# Redesigning a nanobody against a Burkholderiaceae protein-tyrosine-phosphatase

The target is a protein-tyrosine-phosphatase from Burkholderiaceae, an enzyme that removes phosphate from tyrosine. The sequence may be only one domain of it.

Target sequence: MNTILVICTANVCRSPMAEALFKQALPSLRVLSAGIDAVPGMRADPRVVALLESEGLYVGEHRSQQLFSWMIEAAYPVLVMSERQKRVVEHRHPAARGRVFRLLEECDISDPYKKGAEAYRVTHSNICEGVERWSWHLSRLEAEAKSGVCA

The binder is a nanobody, a single antibody domain that binds mainly through three loops, CDR1 to CDR3.

Starting nanobody: QVQLQESGGGLVQAGGSLRLSCTASGRGISIYAAGWFRQAPGKEREFVATVIDDDDYTDYADSVKGRFTISRDNAKNTVYLQMNSLKPEDTAVYYCAAYIYHEYDLDEMYLYWGQGTQVTVSS

Computed backbone of the complex, before any changes:
Amino acid sequence: MNTILVICTANVCRSPMAEALFKQALPSLRVLSAGIDAVPGMRADPRVVALLESEGLYVGEHRSQQLFSWMIEAAYPVLVMSERQKRVVEHRHPAARGRVFRLLEECDISDPYKKGAEAYRVTHSNICEGVERWSWHLSRLEAEAKSGVCA
Amino acid sequence: QVQLQESGGGLVQAGGSLRLSCTASGRGISIYAAGWFRQAPGKEREFVATVIDDDDYTDYADSVKGRFTISRDNAKNTVYLQMNSLKPEDTAVYYCAAYIYHEYDLDEMYLYWGQGTQVTVSS
Repeated sequence: MNTILVICTANVCRSPMAEALFKQALPSLRVLSAGIDAVPGMRADPRVVALLESEGLYVGEHRSQQLFSWMIEAAYPVLVMSERQKRVVEHRHPAARGRVFRLLEECDISDPYKKGAEAYRVTHSNICEGVERWSWHLSRLEAEAKSGVCA
Repeated sequence: QVQLQESGGGLVQAGGSLRLSCTASGRGISIYAAGWFRQAPGKEREFVATVIDDDDYTDYADSVKGRFTISRDNAKNTVYLQMNSLKPEDTAVYYCAAYIYHEYDLDEMYLYWGQGTQVTVSS
């Protein structure tokens, strides 16, 4: 089973949003999210919940979880929101090196907290773009693997 | 450096009440989210209650729902746990945890834990 792992700091804002969007885009794949420094069992940020609900995506069952090495070992890709998060994950989990990528290749996805309502929309838009690019990439890899082998 | 200090623990008879406080010390900080956790001897630490943001967006463990109330006072950087109808099985060390932003770096938040406060409920 191919697992997509998305990571942010607390697993309450950006990574639950990305998880929901990946589950929508790639329903046949397992998607997990976790936090670099997570307090287990927290619900998703209420502004994220409201934003996703306006799009028909429901994360009311989300409970934050701490990142562990076994999640990284079971996943490809391992996706983070920023270069700083990439460095922290690779430092704390040596098995992660070479397997961790920013969700958007060219820029960090900012934490929208206390930056106003528009910041939540910008973060959401950036996450959507990253999810779309990764979903297209993963779909092409799947297609290429099947075309190389006569089923 | 930010520190979380719990207070308000102690010995109380079953059916009684206690209010725990958790105060974040430090200049130019704000609490994004906070929670209370507890650990009884020989058991794993368990979730009790959480609150996110300035709203009363709260959640509770089933074992405390209806008896415990989490709240916060952002002007004092303090989080409270009101514990009513206490039972002997509520006996544990209670820990506060909080995600805190520093005024100079709203792109980064940091997780802090308190040192714990003992709650003992006698029958």

Both chains are numbered sequentially as shown, not by an antibody scheme.

## The target and its site

The site joins a greasy patch (Ala10, Val12, Val39, Met42, Pro46) to a basic rim (Arg14, Arg43, Arg47, Arg84, Lys114, Lys115), with Asp45, Asp111 and Tyr113 between them. In the starting nanobody, Tyr99 of CDR3 lay on the greasy patch, Tyr32 of CDR1 reached Asp45, and several acidic side chains faced the rim. Nothing here has been tested at the bench: structures, contacts and outcomes are all model-based predictions.

## The Thr9 side and the Tyr113 edge

The first variant made two CDR3 replacements: proline in place of Met109, which had rested on the target's Thr9, and leucine in place of His102, which had no steady contact. Together they were predicted to be neutral, so the starting design stayed the current lead. Pro109 only grazed Thr9 and Asp111. Its neighbor Glu108 traded a salt bridge with Arg84 for one with Arg14, and that even swap may explain the balance.

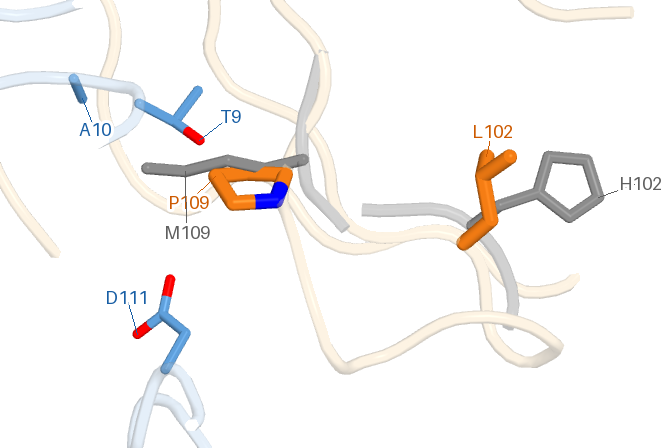
Proline in place of Met109 and leucine in place of His102, near target residues Thr9, Ala10 and Asp111; old side chains are gray, new ones orange and the target's blue. Each close-up shows one of several predicted models, with close polar atoms joined by dashes; the discussion ignores those that don't recur across predictions.

The second variant put valine in place of Ile31 and phenylalanine in place of Tyr32 (both CDR1), tyrosine in place of Asp53 (CDR2) and tryptophan in place of Tyr110 (CDR3). Tyr32 had touched Val12, Tyr113 and Asp45, and Asp53 had paired with Arg47; the other two made only slight contact. The set was computed to be strongly unfavorable and was dropped. The model gave no dependable placement, so no new contacts can be read. Losing the negative charge opposite Arg47 may have contributed.

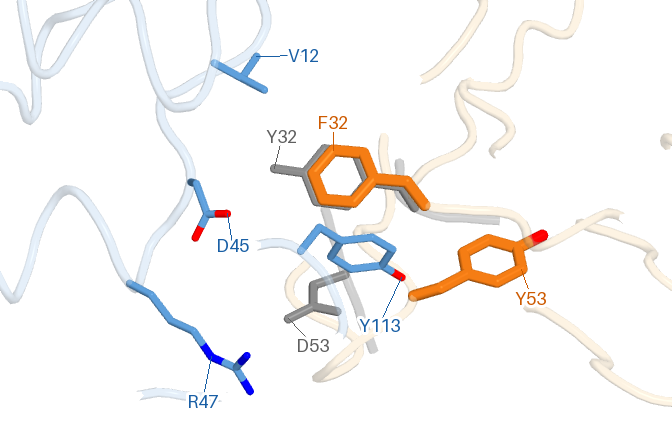
Phenylalanine in place of Tyr32 and tyrosine in place of Asp53, near Val12, Asp45, Arg47 and Tyr113.

Next came leucine in place of Ser30 (CDR1), asparagine in place of Tyr57 (CDR2) and, again, leucine in place of His102. Ser30 had hydrogen-bonded to Lys114, and Tyr57 had covered Arg43 and Pro46. This variant was predicted to boost binding, and all three replacements were carried into the current lead. Leu30 now lay against Tyr113 and Lys114, while Asn57 kept Pro46 but released Arg43. Leu106 in CDR3 gained contact with Lys114 and Lys115. The contacts do not show which replacement helped.

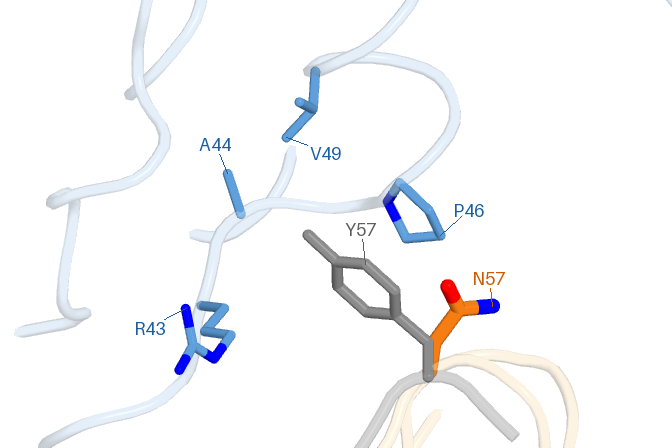
Asparagine in place of Tyr57, near Arg43, Ala44, Pro46 and Val49.

The fourth variant tried phenylalanine in place of Leu30, asparagine in place of Tyr32 and leucine in place of Ile52, a CDR2 residue that had sat on Met42 and Pro46. It was predicted to be severely deleterious, and the lead stood. Phe30 found no steady partner, Asn32 held only Tyr113, and Leu52 lost Met42. Asparagine is probably too small to replace the tyrosine ring at position 32.

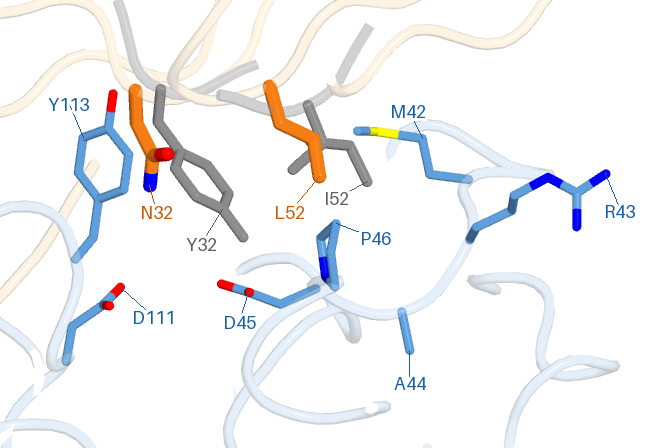
Leucine in place of Ile52 and asparagine in place of Tyr32, near Met42, Asp45, Pro46 and Tyr113.

## Lys114, Lys115 and the Met42 to Pro46 patch

The fifth variant placed methionine at Asn57, tyrosine at Leu106 and valine at Met109. The old residues had touched Pro46, the Lys114 and Lys115 pair, and Thr9, in that order. Binding was predicted to diminish greatly, so none of the three was kept. Met57 covered Arg43 as well as Pro46, and Val109 stayed on Thr9, but Tyr106 lost Lys114 and only skimmed Lys115. These contacts do not fully explain so large a drop.

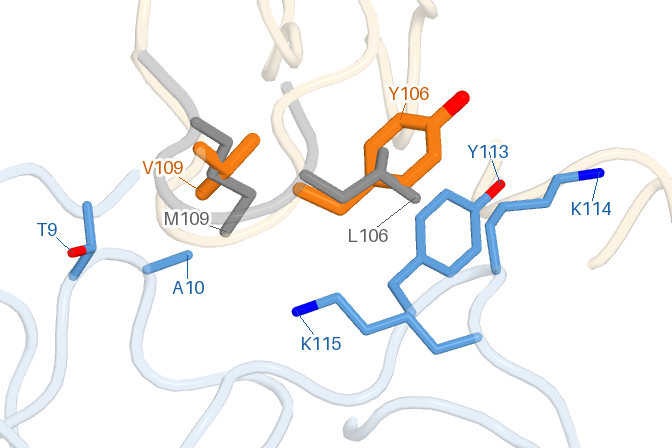
Tyrosine in place of Leu106 and valine in place of Met109, near Thr9, Ala10, Tyr113, Lys114 and Lys115.

The sixth variant returned serine to position 30 in place of Leu30, with aspartate in place of Glu103 and lysine in place of Tyr110, both in CDR3. Leu30 had covered Tyr113 and Lys114, Glu103 had no steady contact, and Tyr110 lightly met Arg84. The variant was predicted to be harmful, and the lead was unchanged. Ser30 hydrogen-bonded to Lys114 again, Asp103 still touched nothing steadily, and Lys110 lost Arg84, perhaps because like charges repel.

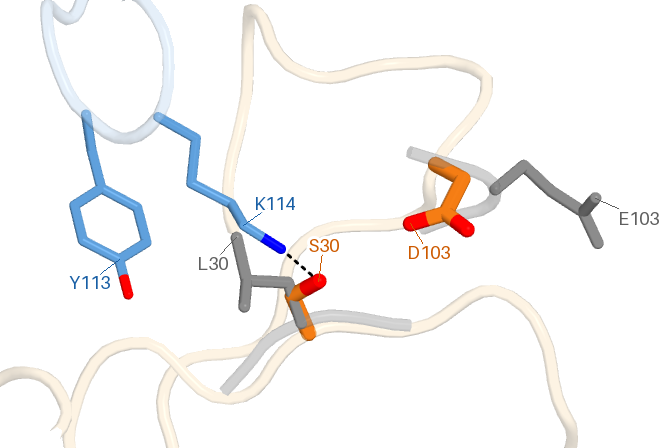
Serine in place of Leu30 and aspartate in place of Glu103, near Tyr113 and Lys114.

Then valine replaced Ala33 (CDR1), threonine replaced Asp53, and glutamate replaced Asp107 (CDR3). Ala33 had lightly met Met42, Asp53 had paired with Arg47 and touched Tyr113, and Asp107 had a salt bridge with Lys115. The outcome was computed to be highly unfavorable, and the lead held. Val33 settled on Met42 and Glu107 kept its salt bridge, but Thr53 lost the one with Arg47. An uncharged threonine cannot replace that attraction, which may be part of the cost.

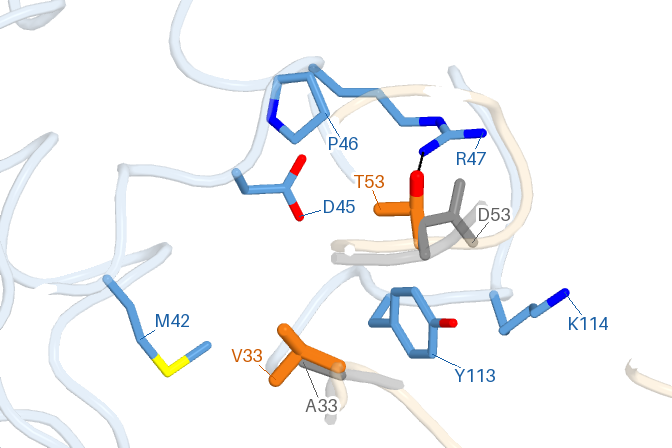
Threonine in place of Asp53 and valine in place of Ala33, near Met42, Pro46, Arg47 and Tyr113.

The eighth variant paired tryptophan in place of Ile52, which had touched Met42 and Pro46, with proline in place of Met109, which had rested on Thr9. It was predicted to be beneficial, and both replacements joined the current lead. Trp52 spread over Val12, Met42, Ala44, Asp45 and Pro46, while Pro109 made slight contact. The broad aromatic surface is the likelier source of the gain, since Pro109 had looked neutral beside Leu102 earlier, but the two were not separated here.

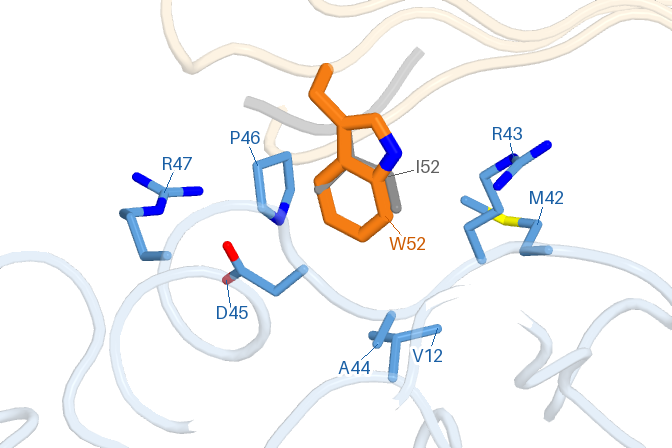
Tryptophan in place of Ile52, near Val12, Met42, Ala44, Asp45 and Pro46.

## The Ala10 and Val39 surface

The ninth variant put tryptophan in place of Tyr99 and leucine in place of Pro109. Tyr99 had covered Ala10, Val39 and Met42, and its side chain had hydrogen-bonded to the backbone of Val39. The pair was predicted to be very harmful and was set aside. Trp99 kept Val39 and Met42 but lost Ala10 and the hydrogen bond, while Leu109 grazed Thr9 and Ala10. Tryptophan's extra bulk may have fitted poorly.

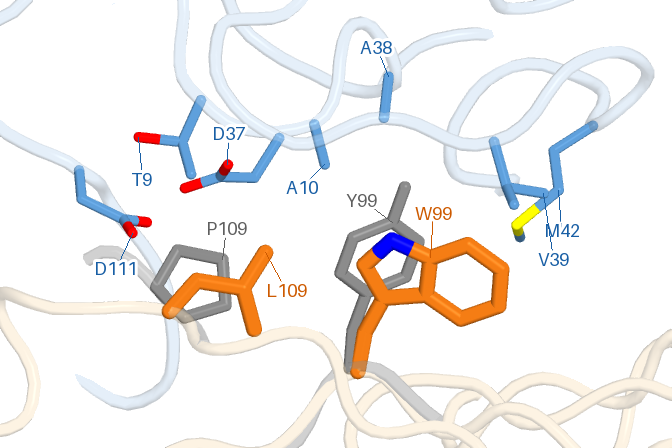
Tryptophan in place of Tyr99 and leucine in place of Pro109, near Thr9, Ala10, Val39 and Met42.

The tenth variant combined leucine in place of Ile31, glycine in place of Tyr32, phenylalanine in place of Leu106 and phenylalanine in place of Tyr110. Tyr32 had held Val12, Asp45 and Tyr113, and Leu106 had a backbone hydrogen bond to Lys115; Ile31 and Tyr110 had touched little. The set was predicted to be deleterious, and the lead remained. Gly32 barely met Tyr113, as expected without a side chain. New salt bridges from Asp105 to Arg84 and Asp107 to Lys115 evidently did not compensate in the prediction.

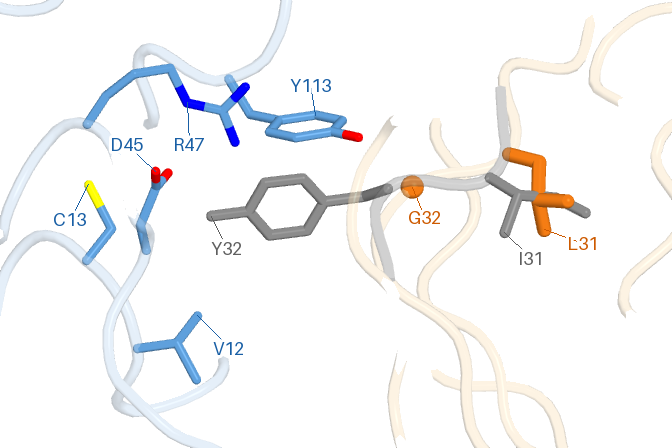
Glycine in place of Tyr32 and leucine in place of Ile31, near Val12, Asp45, Arg47 and Tyr113.

All four replacements in the eleventh variant fell in CDR3: asparagine for Tyr99, phenylalanine for Leu106, tryptophan for Tyr110 and glutamine for Leu111, which had lain on Asp37 and Val39. Binding was predicted to diminish sharply, and nothing was kept. No trustworthy placement emerged, so the new contacts are unknown. Polar side chains at 99 and 111 probably suited the greasy Val39 surface poorly.

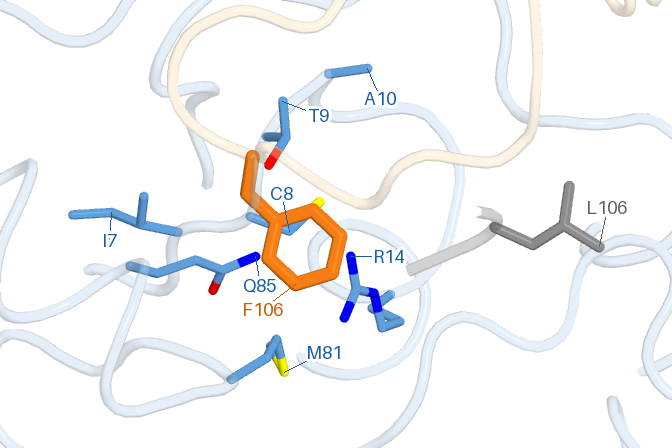
Phenylalanine in place of Leu106, with the variant laid onto the earlier design's pose, near Thr9, Ala10, Arg14 and Gln85.

The twelfth variant used serine in place of Ala33, phenylalanine in place of Tyr99, glycine in place of Asp105 and proline in place of Leu111. Ala33 had lightly met Met42, and Asp105 had no steady contact. The combination was computed to be markedly unfavorable, leaving the lead as it was. Phe99 still covered Ala10, Val39 and Met42 without the hydrogen bond, Pro111 kept only Asp37, and Ser33 and Gly105 changed little. The contacts do not single out a cause.

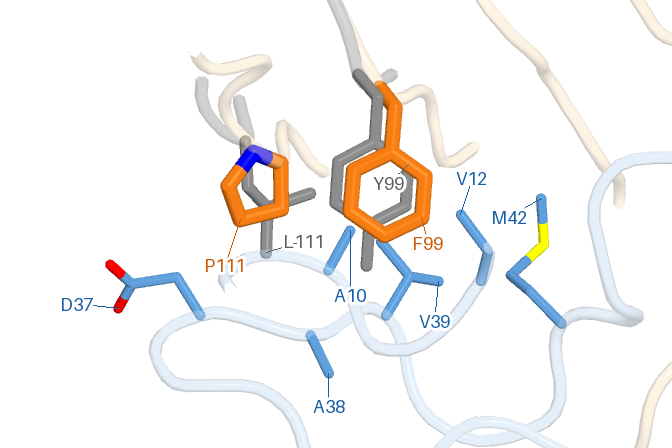
Phenylalanine in place of Tyr99 and proline in place of Leu111, near Ala10, Asp37, Val39 and Met42.

The thirteenth variant placed phenylalanine at Tyr32, glutamate at Trp52, tryptophan at Asp59 (CDR2) and leucine at Tyr99. Asp59 had formed a salt bridge with Arg43. The set was predicted to be badly deleterious and was rejected. Phe32 lost Asp45, Glu52 kept only Met42 and the backbone of Arg43, Trp59 moved to Gly41, and Leu99 held just Val39. Replacing a broad aromatic with a small acid at 52 likely cost greasy cover.

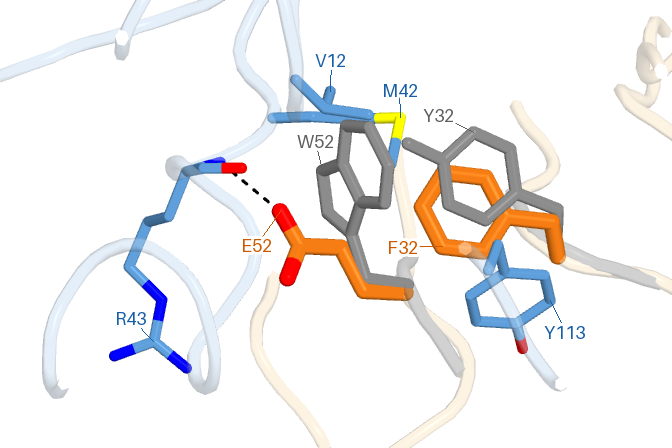
Glutamate in place of Trp52 and phenylalanine in place of Tyr32, with the old binder laid onto the new pose, near Val12, Met42, Arg43 and Tyr113.

## The charged rim and CDR1

The fourteenth variant brought aspartate in place of Leu30, asparagine in place of Asp53, glycine in place of Asp59 and valine in place of Glu108. Glu108 had bonded to Thr9, Gln85 and Arg14, although like-charged Asp111 lay close. The variant was predicted to be extremely harmful, and the lead stayed put. Asp30 gained a salt bridge with Lys114 and Asn53 hydrogen-bonded to Arg47, but Gly59 barely met Arg43 and Val108 touched only Arg84. Removing three acids that faced arginines probably outweighed adding one.

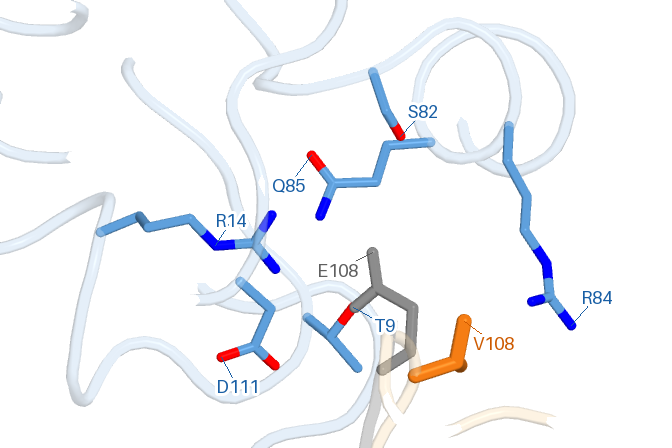
Valine in place of Glu108, near Thr9, Arg14, Arg84, Gln85 and Asp111.

The fifteenth variant combined isoleucine in place of Leu30, phenylalanine in place of Tyr99, glycine in place of Leu106 and proline in place of Leu111. It was predicted to be harmless but no improvement, so the lead was retained. Ile30 kept Tyr113, Phe99 again covered Ala10, Val39 and Met42, Gly106 skimmed Lys115, and Pro111 held Asp37. Because Phe99 and Pro111 were also in the twelfth variant, its large loss may owe more to Ser33 or Gly105.

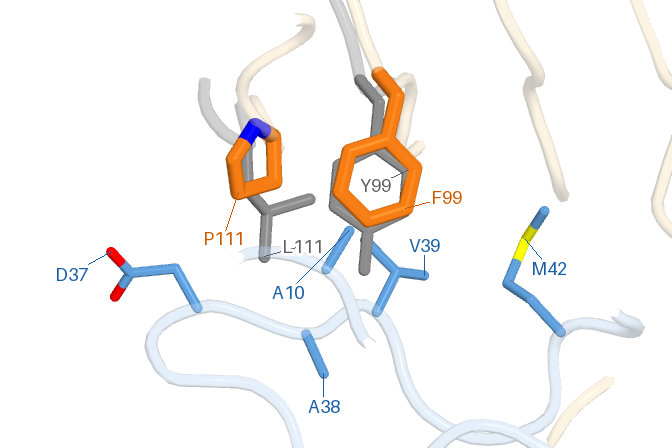
Phenylalanine in place of Tyr99 and proline in place of Leu111, near Ala10, Asp37, Ala38, Val39 and Met42.

The sixteenth variant put asparagine in place of Gly28, serine in place of Leu30 and leucine in place of Ala33, all in CDR1, plus glycine in place of Asp55 in CDR2. Leu30 had covered Tyr113 and Lys114, Ala33 had lightly met Met42, and the other two had no steady contact. It was predicted to be helpful, and all four replacements entered the lead. Leu33 settled on Met42, Ser30 hydrogen-bonded to Tyr113, and Asn28 and Gly55 still touched nothing steadily. Leucine's larger greasy side chain may have helped, though the four were not separated.

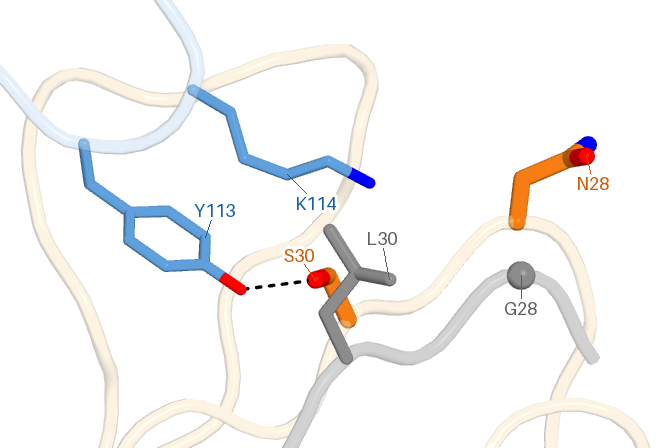
Serine in place of Leu30 and asparagine in place of Gly28, near Tyr113 and Lys114.

That sixteenth variant was the best design overall, computed to be far more favorable than the start. It carries Asn28, Leu33, Trp52, Gly55, Asn57, Leu102 and Pro109, with serine back at position 30.

Final nanobody: QVQLQESGGGLVQAGGSLRLSCTASGRNISIYLAGWFRQAPGKEREFVATVWDDGDNTDYADSVKGRFTISRDNAKNTVYLQMNSLKPEDTAVYYCAAYIYLEYDLDEPYLYWGQGTQVTVSS

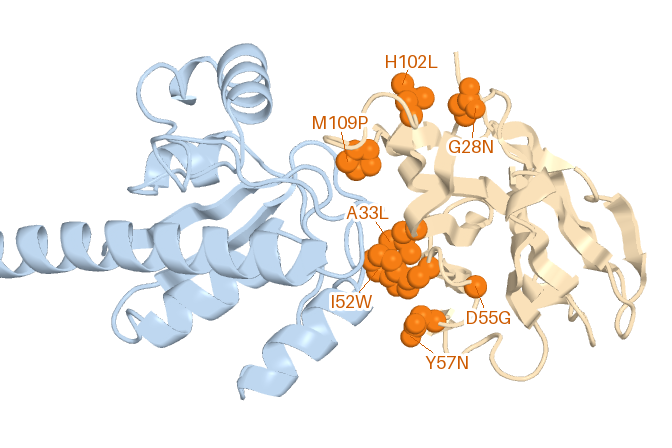
The whole final complex, with the target in pale blue, the binder in pale orange and the side chains that differ from the start as orange spheres.

## What this target wants from a binder

The predictions favor broad, greasy cover over Val12, Met42 and Pro46. Tryptophan at 52 appeared in a gain, whereas leucine and glutamate there appeared in large losses. Leucine at 33 looks promising against Met42, but valine made the same contact in a losing set.

Aromatic side chains suit 32 and 99. Every replacement of Tyr32 came in a losing set, so keeping it is the cautious choice. At 99, phenylalanine was tolerated once, while tryptophan, asparagine and leucine appeared only in large losses. Position 111 seems to want a greasy residue; proline was tolerated once.

The basic rim favors acids: Asp53 facing Arg47, Asp59 facing Arg43, and Glu108 near Arg14 and Arg84. Sets that removed them fared badly, though none was tested alone. Position 30 is less settled, since serine and leucine each appeared in both gains and losses. The predictions advise against polar side chains on the Val39 surface, small ones at 32, and loss of the acids facing the arginines.